Mutational analysis of a minibinder against an XRE family transcriptional regulator

The binder covered a largely helical surface of its target, an XRE family transcriptional regulator from Bacillota. This surface combined several arginines and glutamines with a tyrosine, a glycine and a few nonpolar side chains. All structures and binding outcomes described here were computed predictions, and none was measured experimentally.

Target sequence: MKSTDELINDLKKQDQTSFLENETDYVQSGGAYLSKLLKEHHLQPGNLIRDLELERSYAYQILRGTRKPTRILLLRIGFYLQLSLSEFQRMLSICQRAILYPRNRFDAAIIYALEHNMSIDDLNDLLEEIGEPPLR

Starting binder sequence: NKLDEEIEVQGANAFFPIAMAVDAFVEEKGIDLSQKEMSELLNKIDKPFMKDYKKIMRKEHGVDDDQ

Predicted structure:
């Protein structure tokens, strides 16, 4: 699999769509990626729906990839699956939502919580203390 | 009610491939549904599915729904 820099260089040079020939150079859709994360954590869509209290049709469409998940939902999923900061950033990027930016107060609280192994309940208490909305 | 929660989880898991087939059919036929319309379609199928699924699974677990 090519590095990002290698792929960018190839895209600059190629006259044809031969850059698409190696499927491993490209990421799956956001829905496919989230479904893969659930499977890796030995979870099924019903677990996600129950534990995150999602409306079922919304969850089906997100996991199918026909509906874009909200950023707040992705943050809640990240804590639910206990993702690392790097896994959080990758999930947000693949799902086409803003990655965590440490100079943003809300995002800084998220990063702090991840680096200190805080629960989502502890994070929500922190967010309230600093005047930011909870993840819920 | 832990039984009902588990039945709902199992029901959603059972419905998921049906939801994917609906989405695949809509895409294959080039039907242009808004997000709201797709939600309405899925809900029209999901709700009766889940109702019957719950009834069947509660009966199989010995719960009498005739009351």

The 67-residue binder met the target with two helices. Each variant added one mutation to the best design so far, called the incumbent, and the mutation was carried forward only if predicted binding improved.

The first mutation was Phe16 to Leu, in the binder's first helix, where the phenylalanine rested against target Pro45, Tyr60 and Leu63. The result was far poorer predicted binding. The variant could not be placed on the target with confidence, so its contacts were unknown. Leucine was probably too small to replace an aromatic ring spanning three residues.

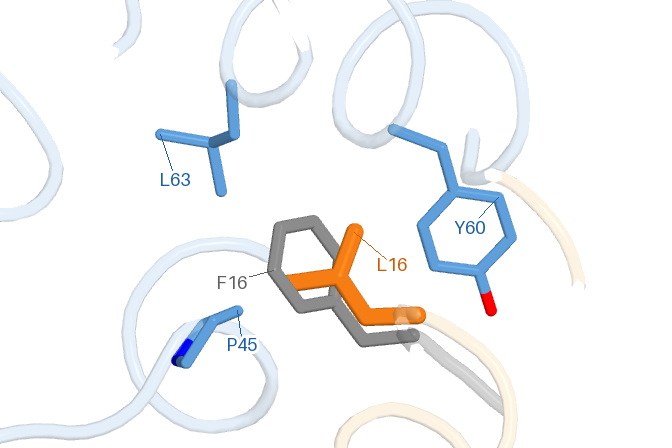
Phe16 to Leu beside target Pro45, Tyr60 and Leu63, with the old side chain in gray, the new one in orange and target residues in blue. Dashes in these pictures mark polar contacts in a single prediction; the description keeps to bonds found in a majority of the models.

Phe15 to Met changed the neighboring binder residue, which lay against target Tyr60. The mutation left the modelled hold on the target tighter, and this variant became the incumbent. Methionine touched the same tyrosine. Its flexible chain may have fitted the ring more comfortably, although the contacts alone did not explain the gain.

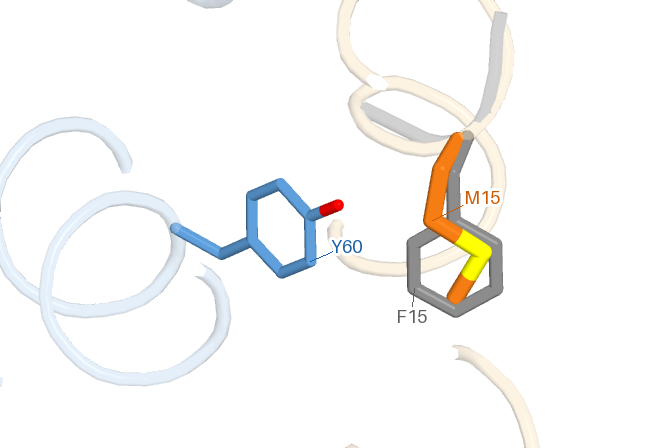
Phe15 to Met beside target Tyr60.

Val9 to Ser replaced a first-helix side chain that contacted target Gly46, Asn47 and Arg50. Introducing serine lowered the predicted affinity. Ser9 still touched Gly46 and Arg50 and hydrogen bonded to the Gly46 backbone, while binder Glu5 reached Arg50, but the Asn47 contact disappeared. The new interactions apparently did not compensate for the loss of valine's nonpolar bulk.

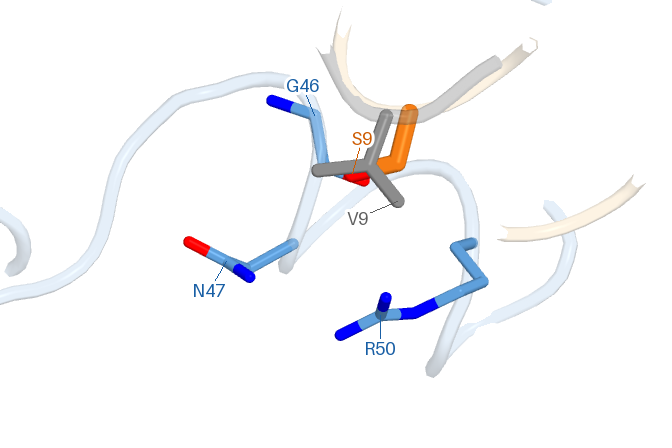
Val9 to Ser with target Gly46, Asn47 and Arg50.

Asp46 to Lys altered the binder's second helix, where the aspartate formed a salt bridge with target Arg56 and a hydrogen bond with Tyr60, lying close against both. The outcome was much poorer computed binding. No reliable bound arrangement emerged. Reversing the charge presumably replaced attraction to Arg56 with repulsion and removed the tyrosine's hydrogen bond acceptor.

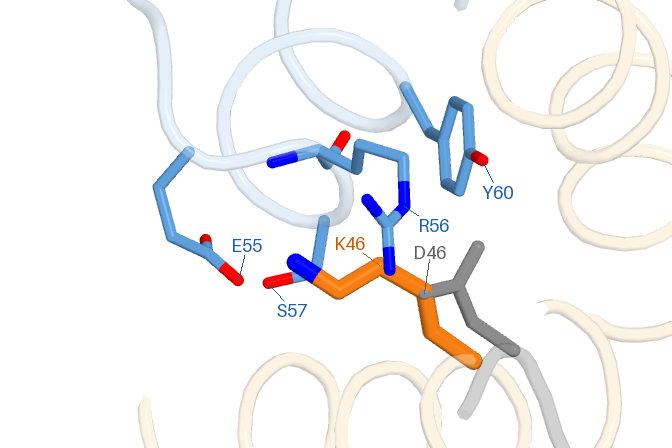
Asp46 to Lys, laid onto the earlier design's pose, with target Glu55, Arg56, Ser57 and Tyr60.

Glu60 to Leu lay farther along the second helix, at a position with no persistent target contact. It left the predicted hold about as it was. Leucine also made no lasting contact, suggesting that this position was too remote for its charge to matter much.

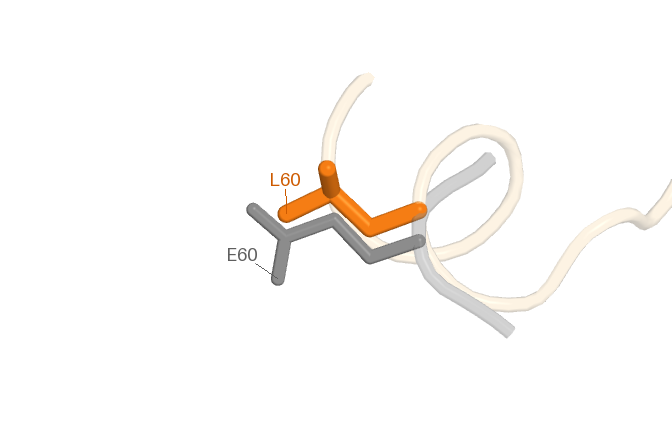
Glu60 to Leu, with no target residue near enough to be drawn.

Glu27 to Pro replaced a first-helix residue that formed a salt bridge with target Arg64. Introducing proline reduced the expected affinity. Pro27 had no stable contact with the target. The lost charge pair was a likely cause, although proline, which lacks a backbone amide hydrogen, may also have disturbed the helix.

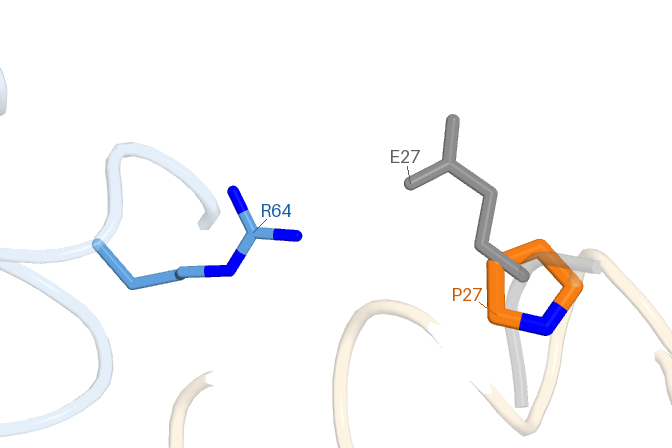
Glu27 to Pro with target Arg64.

Ala12 to Ile enlarged a first-helix residue that only grazed target Gly46, Ile49, Arg56 and Tyr60. The net effect was greatly improved predicted binding, and the variant became the incumbent, with Met15 retained. Ile12 settled against Gly46, Ile49 and Arg56, while binder Glu5 and Glu8 both gained salt bridges to target Arg50. The branched hydrocarbon probably filled space that alanine had left empty, and may have seated the helix better for those charge pairs.

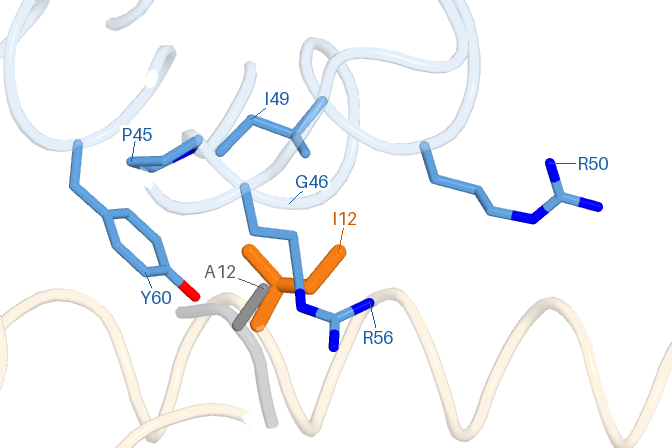
Ala12 to Ile among target Pro45, Gly46, Ile49, Arg50, Arg56 and Tyr60.

Ile12 to Asp put a carboxylate at the same position, in place of the side chain contacting target Gly46, Ile49 and Arg56. It left the modelled hold far looser than the incumbent's. The variant had no dependable placement on the target. Despite the nearby arginine, the site seemed to favor nonpolar bulk, plausibly because stripping water from a charged group is costly.

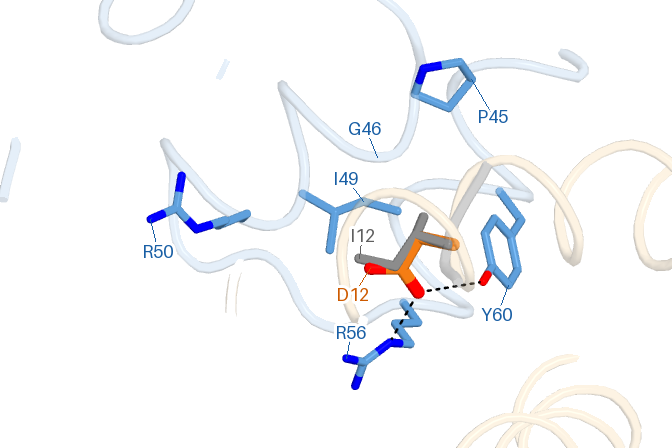
Ile12 to Asp among target Pro45, Gly46, Ile49, Arg50, Arg56 and Tyr60.

Ala24 to Gly removed a first-helix methyl group that lay at the edge of contact with target Arg64. Introducing glycine kept the predicted affinity about level. Gly24 was similarly peripheral, and a new hydrogen bond between binder Asp23 and target Thr66 brought no evident net benefit.

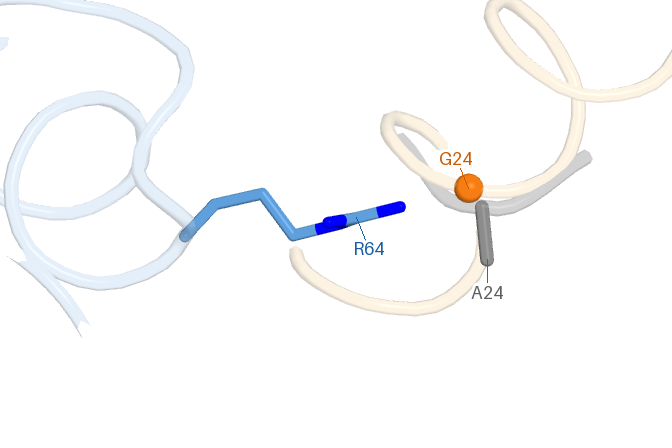
Ala24 to Gly near target Arg64.

Asp23 to Met changed the adjacent binder residue, which leaned on target Arg64. The result was improved computed binding, and Met23 joined Ile12 and Met15 in the incumbent. Methionine kept the Arg64 contact and extended to target Tyr60 and Gln61. Its longer, uncharged chain probably covered this patch more fully than aspartate, which had formed no salt bridge with the arginine.

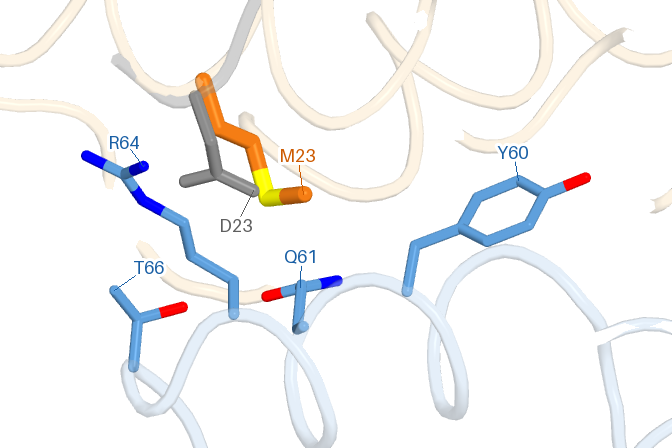
Asp23 to Met with target Tyr60, Gln61, Arg64 and Thr66.

Asn43 to Gln lengthened a second-helix amide that only brushed target Glu55 and Ser57. The predicted hold stayed essentially as it was. Gln43 formed a hydrogen bond to Ser57, but such a bond at the rim of an interface may do little more than replace one with water.

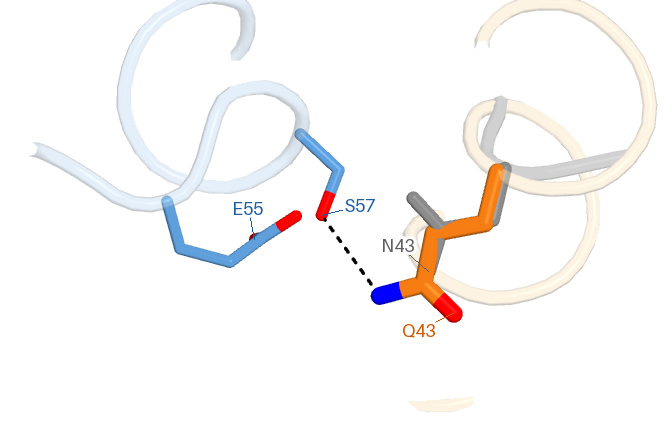
Asn43 to Gln near target Glu55 and Ser57.

Ser39 to Ala removed a second-helix hydroxyl that hydrogen bonded to target Gln61. Introducing alanine roughly preserved the expected affinity. Ala39 made only faint contact with target Ser57 and Gln61, and binder Leu42 lost its contact with Gln61. Binder Gln35, however, gained hydrogen bonds through its own backbone to Gln61 and to the backbone of target Thr66, which may have offset the losses.

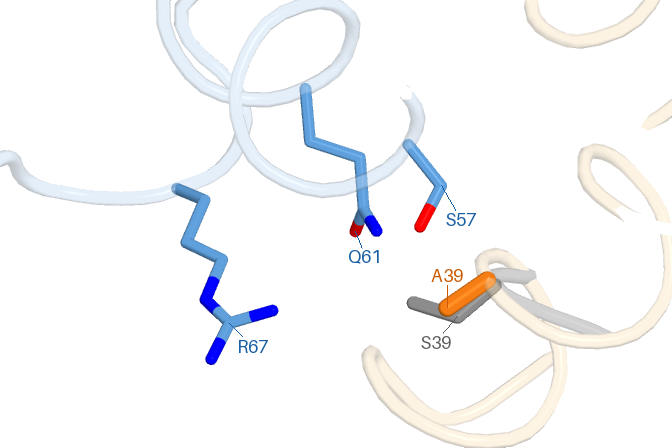
Ser39 to Ala with target Ser57, Gln61 and Arg67.

Ala24 to Gln placed a longer polar side chain where the binder's alanine skimmed target Arg64. On balance, predicted binding was little affected. Glutamine engaged the arginine no more than alanine or glycine had, suggesting that this position contributed little to the interface.

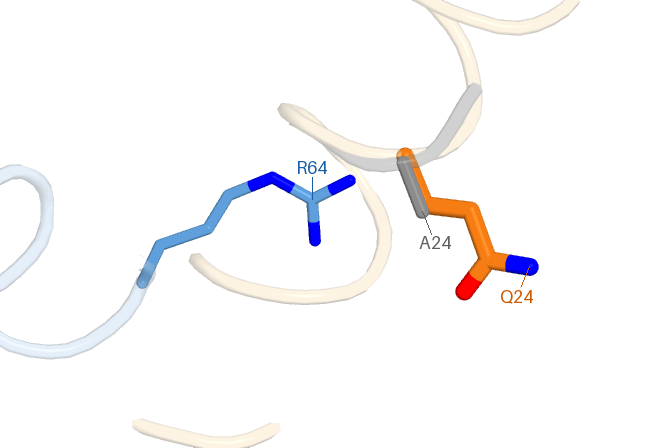
Ala24 to Gln near target Arg64.

Asn43 to Asp added a negative charge at the binder position lightly touching target Glu55 and Ser57. It left the computed hold comparable to the incumbent's. Asp43 hydrogen bonded to Ser57 but sat near the like charge of Glu55. The two effects may have cancelled, or both may have been weak, as the glutamine variant suggested for the hydrogen bond.

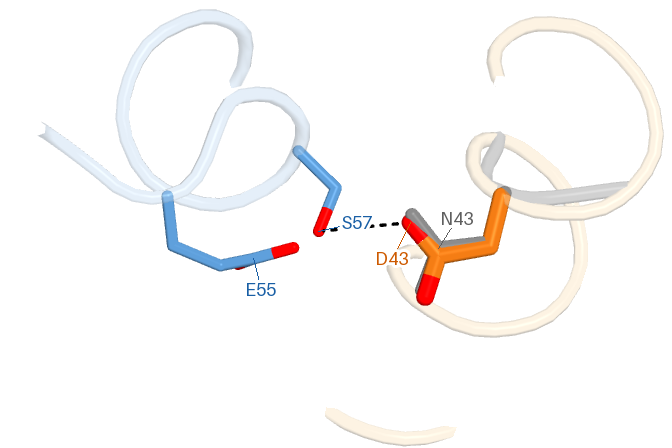
Asn43 to Asp near target Glu55 and Ser57.

Asn13 to Leu replaced a first-helix amide that lay against target Gln44 and hydrogen bonded to both that residue and the Gly46 backbone. Introducing leucine sharply lowered the predicted affinity. Leu13 scarcely reached Gln44, both hydrogen bonds were gone, and binder Val9 lost contact with target Asn47. Because the two side chains are similar in size, the amide's polar bonds were the likely difference, perhaps anchoring this part of the helix.

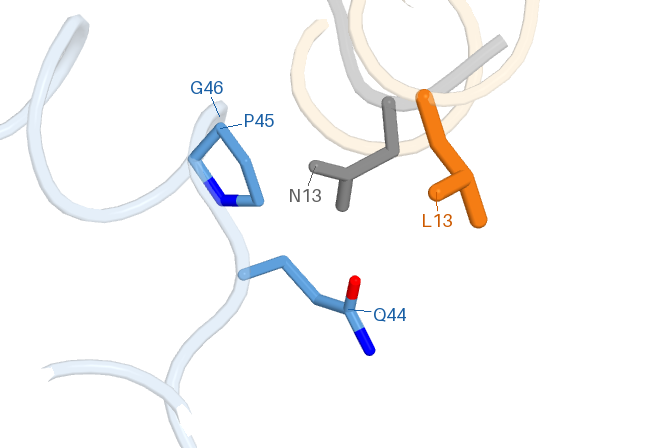
Asn13 to Leu with target Gln44, Pro45 and Gly46.

Glu8 to Asp shortened a first-helix side chain that rested on target Arg50 and formed a salt bridge with it. The outcome was largely unchanged predicted binding. Aspartate retained both interactions, probably because the flexible arginine could accommodate either length.

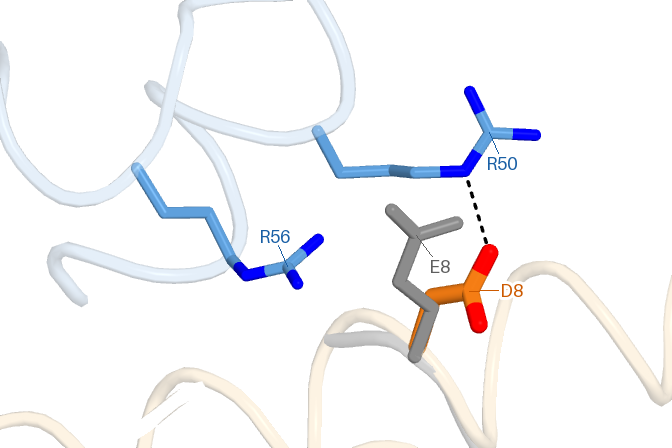
Glu8 to Asp with target Arg50 and Arg56.

The best design overall carried Ala12 to Ile, Phe15 to Met and Asp23 to Met, all in the first helix. It was predicted to bind far better than the starting design, and its interface was modelled with confidence.

Final binder sequence: NKLDEEIEVQGINAMFPIAMAVMAFVEEKGIDLSQKEMSELLNKIDKPFMKDYKKIMRKEHGVDDDQ

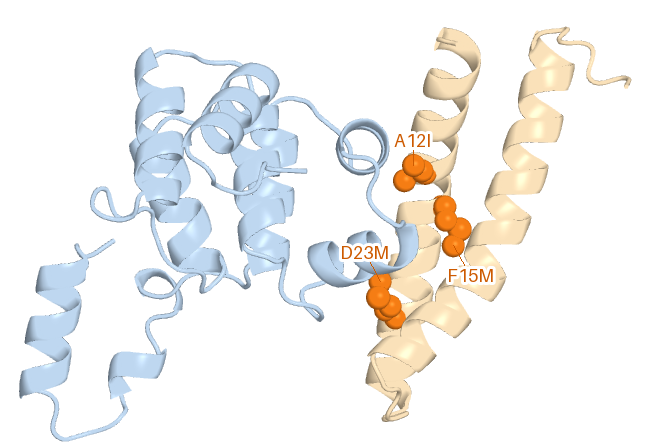
The final complex, with the target in pale blue, the binder in pale orange and side chains that differ from the start as orange spheres.

Taken together, the predictions favored a nonpolar face on the binder's first helix. It comprised valine at position 9 over target Gly46 and Asn47, isoleucine at 12 against Gly46, Ile49 and Arg56, phenylalanine at 16 across Pro45, Tyr60 and Leu63, and methionines at 15 and 23 around Tyr60. Binder Ala19, Met20 and Leu42 also touched that tyrosine but were not varied.

Around this face, the predictions favored specific polar partners: binder Asn13 for target Gln44 and the Gly46 backbone, binder Asp46 for target Arg56 and Tyr60, and binder Glu27 for target Arg64, although the last was compared only with proline. Acidic residues at binder positions 5 and 8 paired with target Arg50, and either length served at 8. Binder positions 24, 39, 43 and 60 tolerated the mutations tried, and extra peripheral hydrogen bonds offered no clear gain. The changes to avoid, according to the predictions, were a smaller side chain at 16, a small polar one at 9, negative charge at 12, loss of the hydrogen bonding amide at 13, proline at 27 and positive charge at 46.